# Side-chain changes in a nanobody against an SHSP domain-containing protein

Target, an SHSP domain-containing protein: MFKSFDDIEREIDETFEELMSSRPMWDSSTGRLEPLTQVKESLDKIVVTMDLPLVRKEDIHLTIEEKNLNLEAPLVRCVRYERWGTHSDCKFSSFYTIVNLPTRVNPDKAKAKFLNGVLSVELPKTVKGKKINVE

Starting nanobody (numbered sequentially, not by an antibody scheme): QGQLVESGGGLVQPGGSLRLSCADAGDISGGYPMAWYRQAPGKERELVARITGSGYPFYADFVKGRFTISRDNAKSTLYLQMNSLKPEDTAMYYCARARDGGVIVTFLYWGQGTRVTVSA

The two are predicted to dock like this:
């Protein structure tokens, strides 16, 4: 029992659709989708994780500011299959989100990793960065 | 040396077209993210378009359909094709290049700008 490339692609698209179907969608002709995002705050840092299936690391465009971060990333191919049918046009082609951070961070010290479709961003807070005694 | 030099600005009538160029004497063939920003008199600098190292473009909402960003890595040159220009597009246009090719994009290198004036 063998699967064709088309059968495998359809299974991937159906899984992608199922994963993404419960999220707000941007009303855009470009097919933008908001990624599943978690924001975890600790004493000294904020960690933001985003699920970015079908994205290559080199295509991620992440910018960080003191109170937010912006993510744009094209998919390696558009998603056109749905769970119970075939979509003739491209439905989703990229991820896009602006994440408002619960506190100010230092963008210059941010670190990011992308592994197995998950983008993890560590954002050190600016809680004690302002006053260093100068002799 | 990562010096960015914009060119192609000028005076144009509404509805006209211009093609801006940005040359990098240092070398942008490494596929770094790049962008065009603009600043009108009395206003803050705003993003016009950006492009990933692989050539994928993103545009500000006000641009849709009128401008096209592109890059030629062999020539170390970034372009902005501007069509259907409006008086509101009058501004100084700046080229920017990211610090590196990493996932976090920080635009650290900027040109001195080229002026675009759109007037009847």
């Amino acid at each position: 029992m063998f699967k064709s490339f088309d059968d495998i692609e359809r299974e991937i698209d159906e899984t992608f659709e199922e994963l993404m179907s419960s999220r707000p969608m941007w009303d855009s002709s470009t097919g933008r989708l908001e990624p599943l995002t978690q924001v975890k705050e600790s004493l000294d840092k904020i960690v933001v994780t985003m699920d970015l299936p079908l994205v290559r690391k080199e295509d991620i465009h992440l910018t960080i500011e003191e109170k937010n971060l912006n993510l744009e990333a094209p998919l390696v191919r558009c998603v056109r299959y749905e769970r119970w049918g075939t979509h003739s046009d491209c439905k989703f082609s990229s991820f896009y989100t602006i994440v408002n951070l619960p506190t100010r961070v230092n963008p210059d010290k941010a670190k990011a990793k992308f592994l197995n479709g998950v983008l993890s961003v560590e954002l050190p807070k600016t809680v004690k960065g302002k006053k260093i005694n100068v002799e | 040396q990562g010096q960015l030099v914009e060119s192609g600005g000028g005076l144009v009538q509404p509805g006209g077209s211009l093609r801006l160029s940005c040359a990098d004497a240092g070398d942008i063939s490494g596929g770094y993210p790049m962008a065009w920003y603009r600043q009108a008199p009395g206003k803050e600098r705003e993003l016009v378009a950006r492009i990933t190292g692989s050539g994928y473009p993103f545009y500000a909402d006000f641009v849709k359909g009128r401008f096209t960003i592109s890059r030629d890595n062999a020539k170390s040159t970034l372009y902005l094709q501007m069509n259907s220009l409006k008086p509101e597009d009058t501004a100084m246009y700046y080229c920017a290049r990211a610090r590196d090719g990493g996932v976090i994009v920080t635009f650290l290198y900027w040109g001195q700008g080229t002026r675009v004036t759109v007037s009847a």

Every structure and every effect on binding described here is computed rather than measured.

## Mutant 1: positions 58 and 104

With tyrosines in place of Phe58 (CDR2) and Ile104 (CDR3), the binder's predicted hold on the target loosens. Neither the start nor this mutant can be placed reliably on the target, so contacts cannot explain why. The start remains the running best.

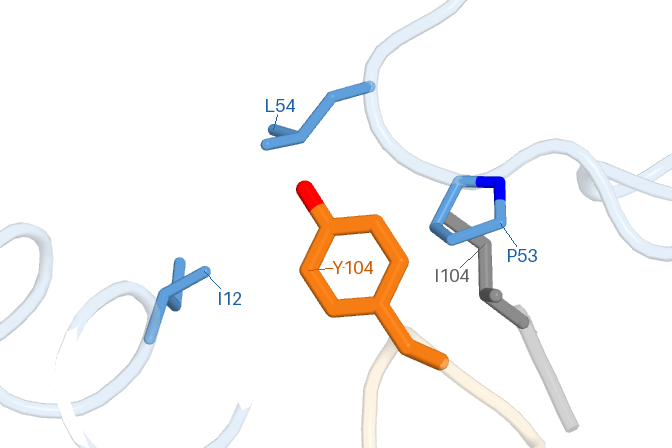
Tyrosine (orange) in place of Ile104 (gray) near target Ile12, Pro53 and Leu54 (blue), with the old binder laid onto the new pose. In every panel, a dashed line is a polar contact in that particular model; the text goes by what most predictions agree on, which may be fewer bonds.

## Mutant 2: position 58

Introducing lysine in place of Phe58 decreases the binder's predicted affinity. A flexible, charged chain replaces a flat aromatic ring, but the binding geometry is too uncertain to say what is lost.

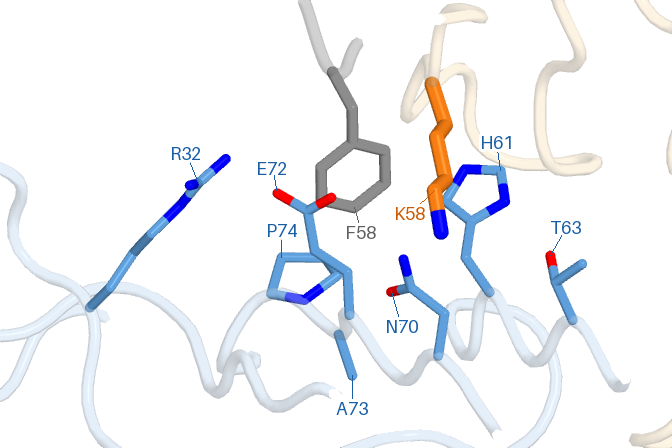
Lysine in place of Phe58, with target His61, Glu72 and Pro74.

## Mutant 3: positions 50 and 105

Relative to the running best, tyrosine in place of Arg50 (CDR2) with aspartate in place of Val105 (CDR3) seems to disfavor complex formation in the model. The pair makes the binder more negative, though no dependable structure links this to the result.

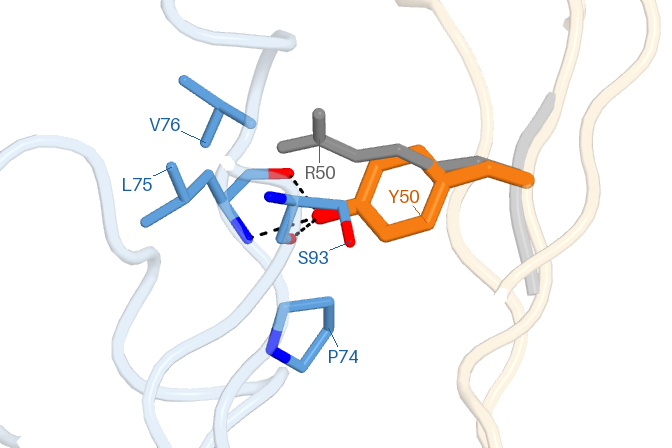
Tyrosine in place of Arg50 near target Pro74, Leu75 and Val76, with the old binder laid onto the new pose.

## Mutant 4: positions 56 and 58

If the binder is given arginine in place of Tyr56 and histidine in place of Phe58, it is expected to bind worse. Both CDR2 side chains become more polar, and their partners on the target are unresolved.

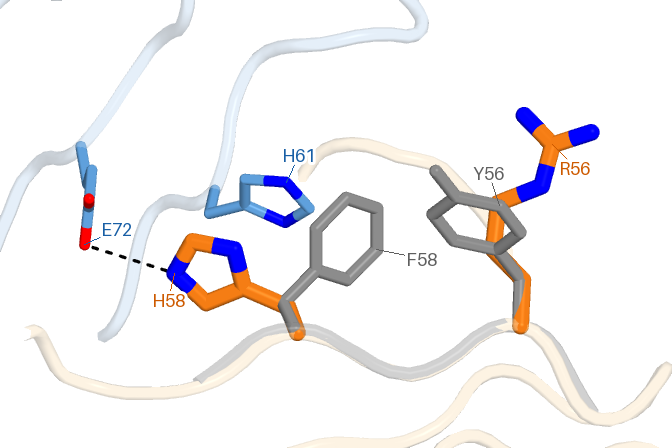
Arginine in place of Tyr56 and histidine in place of Phe58 near target His61 and Glu72, with the old binder laid onto the new pose.

## Mutant 5: position 105

Note that histidine in place of Val105 weakens predicted affinity. A polar ring may suit this position less than a small branched hydrocarbon, but there is no trustworthy pose to check. The start is still the running best.

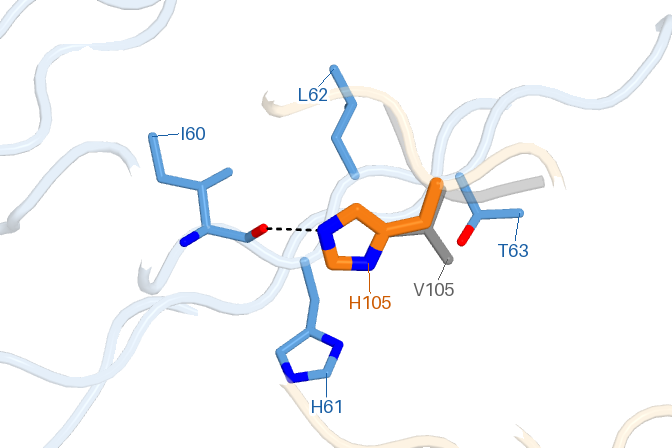
Histidine in place of Val105, with target His61, Leu62 and Thr63.

## Mutant 6: position 103

With isoleucine in place of Val103 in CDR3, the predicted hold tightens, and the complex becomes well defined. Ile103 lies against target Lys57, Leu62, Ala112, Lys113 and Leu119, and its backbone hydrogen-bonds to that of Leu62. The extra carbon plausibly fills a nonpolar hollow, lined partly by the lysines' hydrocarbon stems. This mutant becomes the running best.

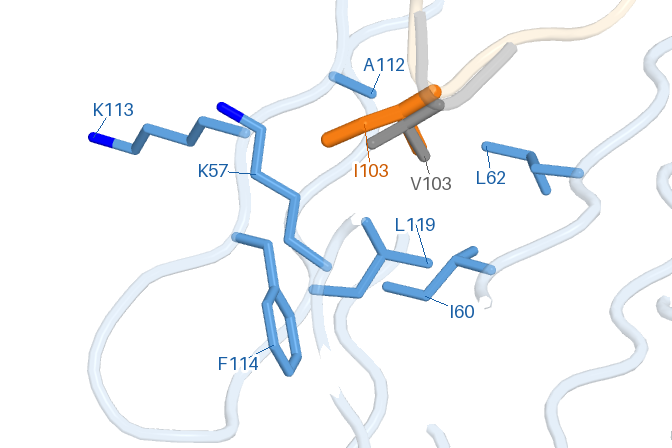
Isoleucine in place of Val103, with target Lys57, Leu62, Ala112 and Leu119.

## Mutant 7: positions 58 and 103

Introducing asparagine in place of Phe58 and tyrosine in place of Ile103 sharply decreases predicted affinity, and the binder's placement becomes uncertain. Asparagine removes the ring that rested on target Glu72 and Pro74, while tyrosine may be too bulky for the space Ile103 filled. Either could be responsible.

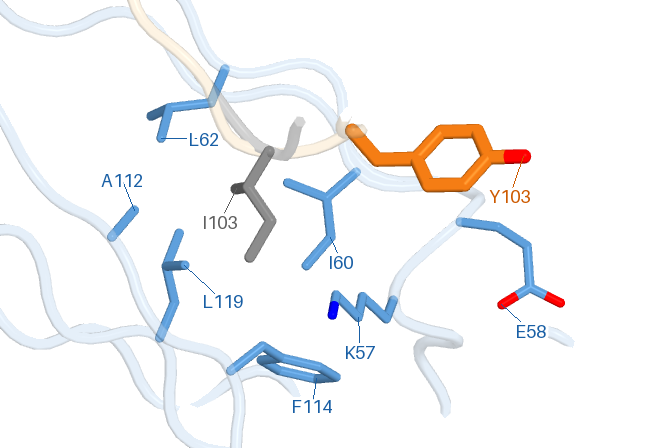
Tyrosine in place of Ile103, with target Lys57, Leu62 and Ala112.

## Mutant 8: positions 58 and 105

Relative to the running best, arginine in place of Phe58 with tryptophan in place of Val105 is predicted to disfavor complex formation. Arg58 leaves target Pro74, touches His61, hydrogen-bonds to Asn70 and forms a salt bridge with Glu72, while binder Arg50 loses its own bridge to that glutamate. Trp105 keeps target His61 but gives up Thr63 and the backbone hydrogen bond with Leu62. Binder Thr52 and Tyr56 now reach target His61, yet the gains apparently fall short of the losses.

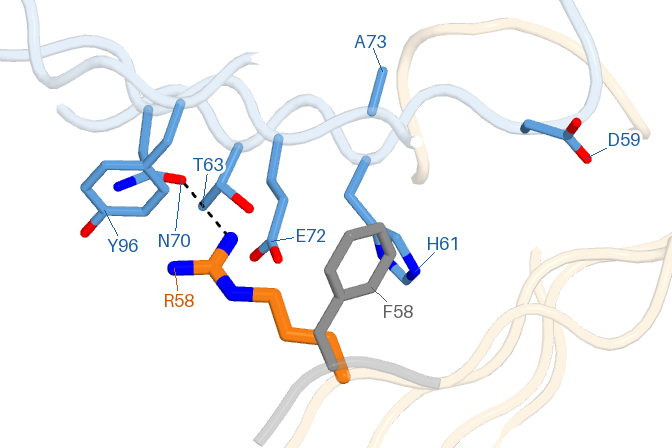
Arginine in place of Phe58, with target His61, Asn70 and Glu72.

## Mutant 9: positions 33 and 103

Given alanine in place of Pro33 (CDR1) and valine in place of Ile103, the binder is expected to bind far worse. It no longer has a reliable pose. Pro33 only grazed target His61, and mutant 6 suggests that shortening residue 103 is costly, although the alanine may contribute.

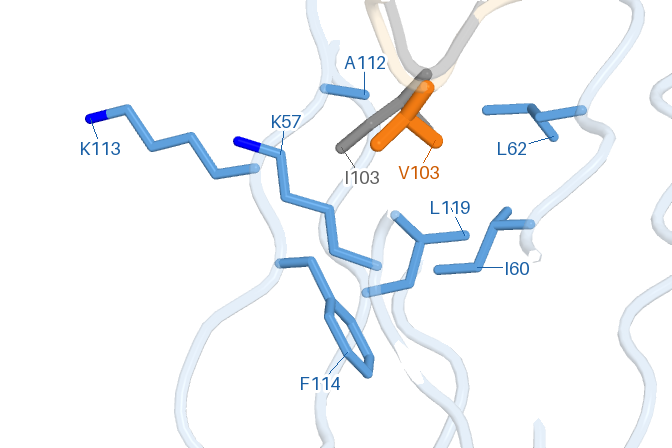
Valine in place of Ile103, with target Leu62, Ala112 and Leu119.

## Mutant 10: positions 50 and 108

Note that histidine in place of Arg50 with aspartate in place of Leu108 (CDR3) improves predicted affinity. His50 preserves the packing and hydrogen bond with target His61, and meets Glu72 through a hydrogen bond instead of a salt bridge. Binder Val105 slips off target Thr63, and neither side chain at binder position 108 makes lasting contact. The compact histidine may fit better, but this pair cannot separate the effects. Both changes are carried forward.

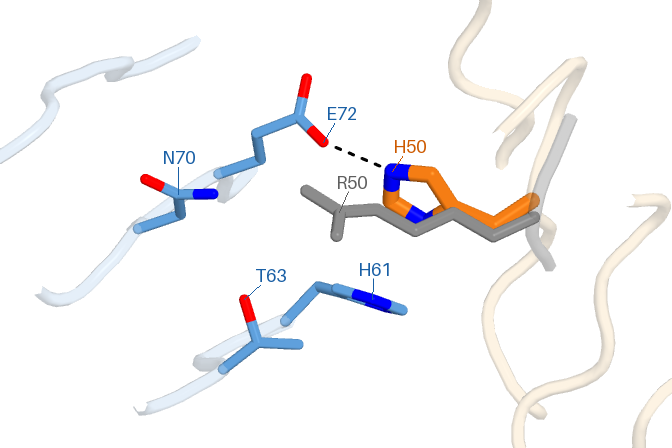
Histidine in place of Arg50, with target His61 and Glu72.

## Mutant 11: positions 50 and 105

With arginine in place of His50 and glycine in place of Val105, the predicted hold loosens greatly, leaving no well-defined complex. Val105 lay against target His61 and paired its backbone with Leu62, in a target strand. Glycine lacks that side chain, and its flexibility may undermine the pairing. The returning arginine may add to the cost.

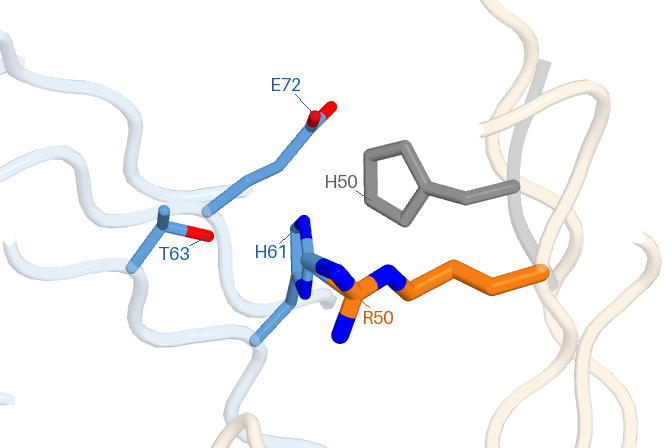
Arginine in place of His50, with target His61, Thr63 and Glu72.

## Mutant 12: positions 103 and 105

Introducing valine in place of Ile103 and asparagine in place of Val105 greatly decreases predicted affinity. The original residues together covered target Lys57, His61, Leu62, Ala112 and Lys113. Reduced nonpolar surface is a likely cause, though the new geometry is too uncertain to confirm it.

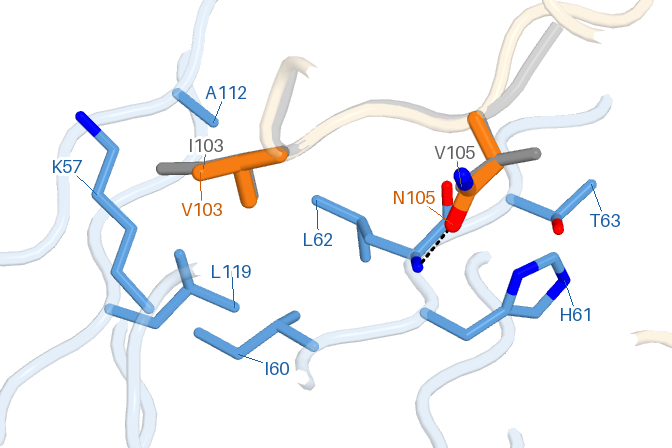
Valine in place of Ile103 and asparagine in place of Val105, with target Lys57, His61, Leu62 and Ala112.

## Mutant 13: positions 101 and 107

Relative to the running best, glutamate in place of Gly101 with tyrosine in place of Phe107, both in CDR3, seems to favor the modelled complex. Tyr107 keeps the ring contact with target His61 and adds a hydrogen bond to it, presumably through its hydroxyl. Binder Val105 regains target Thr63. Glu101 has no persistent target partner, though it could influence the loop's shape. Both changes join the running best.

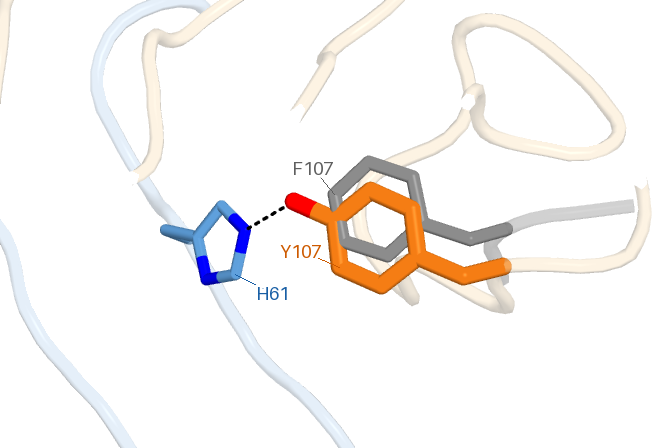
Tyrosine in place of Phe107, with target His61.

## Mutant 14: position 56

If the binder is given threonine in place of Tyr56, it is predicted to bind worse. Thr56 still touches target Pro74 and even adds a hydrogen bond to Asp59. Aromatic rings stack well on proline, so the new bond probably does not repay the loss of tyrosine's broad face.

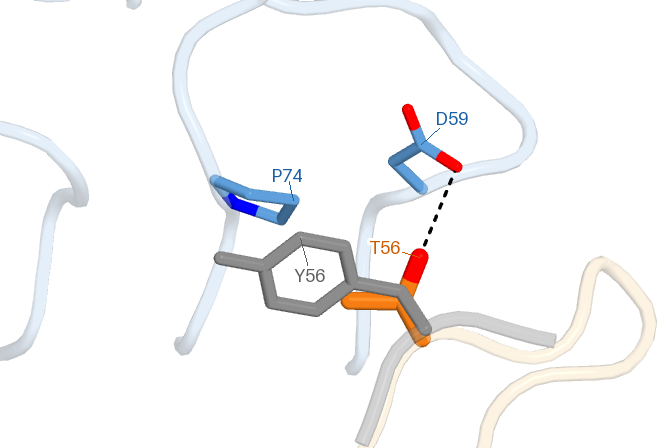
Threonine in place of Tyr56, with target Asp59 and Pro74.

## Mutant 15: positions 59 and 107

Note that glutamate in place of Tyr59 (CDR2) with asparagine in place of Tyr107 severely weakens predicted affinity. Tyr59 only brushed target Arg32, and Glu59 finds no stable partner. Asn107 loses both packing and hydrogen bonding with target His61 and merely skims Thr63, which looks like the larger loss. New packing of binder His50 on target Glu72, and of binder Val105 on target Leu62, does not compensate.

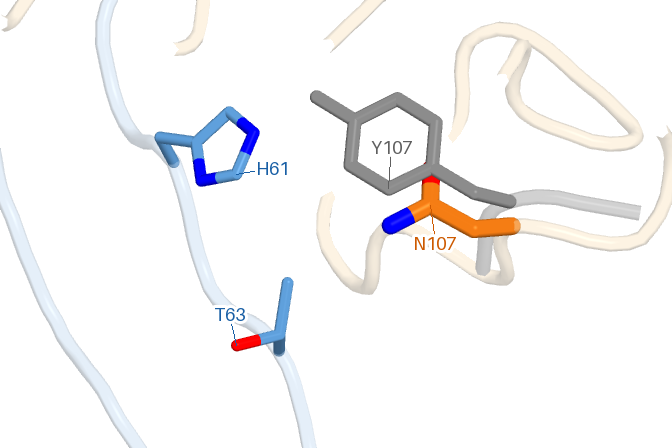
Asparagine in place of Tyr107, with target His61 and Thr63.

## Mutant 16: position 50

With arginine in place of His50, the predicted hold loosens. Arginine maintains the contacts with target His61 and restores the salt bridge to Glu72, but binder Phe58 loses target Ala73. The longer side chain may disturb neighboring packing by more than the charge pair is worth.

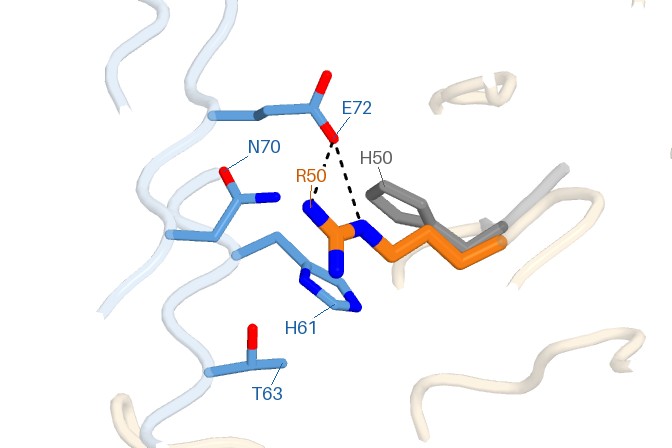
Arginine in place of His50, with target His61, Asn70 and Glu72.

## Mutant 17: positions 54 and 107

Introducing histidine in place of Ser54 (CDR2) and arginine in place of Tyr107 steeply decreases computed affinity. Ser54 hydrogen-bonded to target Asp59, while Tyr107 both touched and hydrogen-bonded to target His61. The replacements may fit those sites poorly, but without a reliable pose this is conjecture.

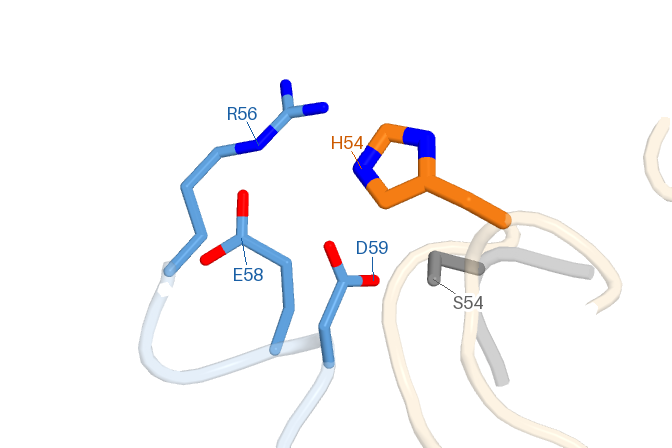
Histidine in place of Ser54, with target Arg56, Glu58 and Asp59.

## Mutant 18: positions 50 and 106

Relative to the running best, proline in place of His50 with arginine in place of Thr106 (CDR3) is predicted to favor complex formation strongly. Thr106 made no lasting contact, whereas Arg106 lies against target Asp108 and hydrogen-bonds to the backbone of Pro107 and Ala110. Its long, positive side chain plausibly suits the carbonyl oxygens at the end of this short helix.

Pro50 still touches target His61 but gives up the hydrogen bonds to it and Glu72. Binder Ser54 gains packing and a hydrogen bond to the backbone of target Glu58, and binder Phe58 reaches target His61. Binder Ile103, Val105 and Tyr107 lose packing with target Leu62, Thr63 and His61, respectively. Neither change can be credited alone, and both are kept.

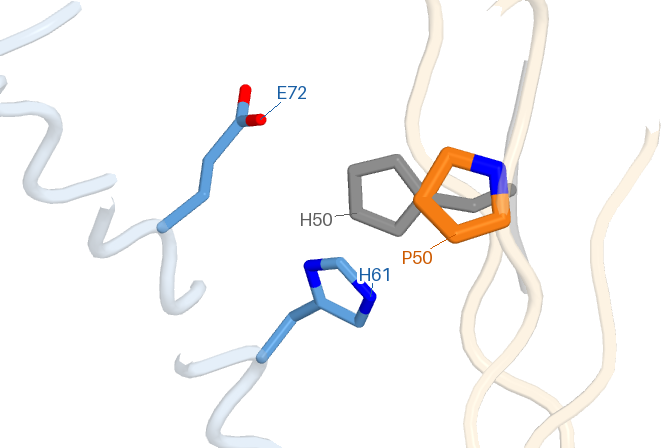
Proline in place of His50, with target His61 and Glu72.

## What this target wants from a binder

Mutant 18 ranks highest, with predicted binding far better than the start. It carries Pro50, Glu101, Ile103, Arg106, Tyr107 and Asp108, and its interface is modelled with confidence.

Final sequence: QGQLVESGGGLVQPGGSLRLSCADAGDISGGYPMAWYRQAPGKERELVAPITGSGYPFYADFVKGRFTISRDNAKSTLYLQMNSLKPEDTAMYYCARARDEGIIVRYDYWGQGTRVTVSA

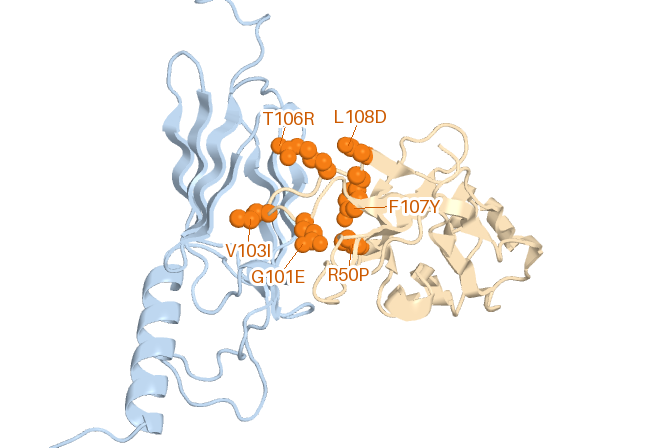
The final complex, with the target pale blue, the binder pale orange and side chains that differ from the start as orange spheres.

The predictions favor branched, nonpolar side chains in the middle of CDR3. Ile103 rests on target Lys57, Ala112 and Lys113, Ile104 covers target Leu62, Ile64 and Ala110 through Ala112, and Val105 pairs its backbone with target Leu62.

Around target His61, they favor tyrosine at binder position 107, phenylalanine at 58 and a compact residue at 50: histidine over arginine, or proline when accompanied by Arg106. The rings of binder Tyr56 and Phe58 cover target Pro74. Polar contacts complete the interface, with binder Ser54 bonding to target Glu58 and Asp59, and binder Arg106 to the target backbone. Binder Arg99 and framework Asp61, neither of them varied, form salt bridges with target Asp108 and Arg32, respectively.

The predictions disfavor shortening Ile103, replacing Val105 or Phe58, and removing the ring at 56 or 107, although some of this evidence comes from paired changes. They also caution against giving up existing packing simply to add a hydrogen bond or salt bridge.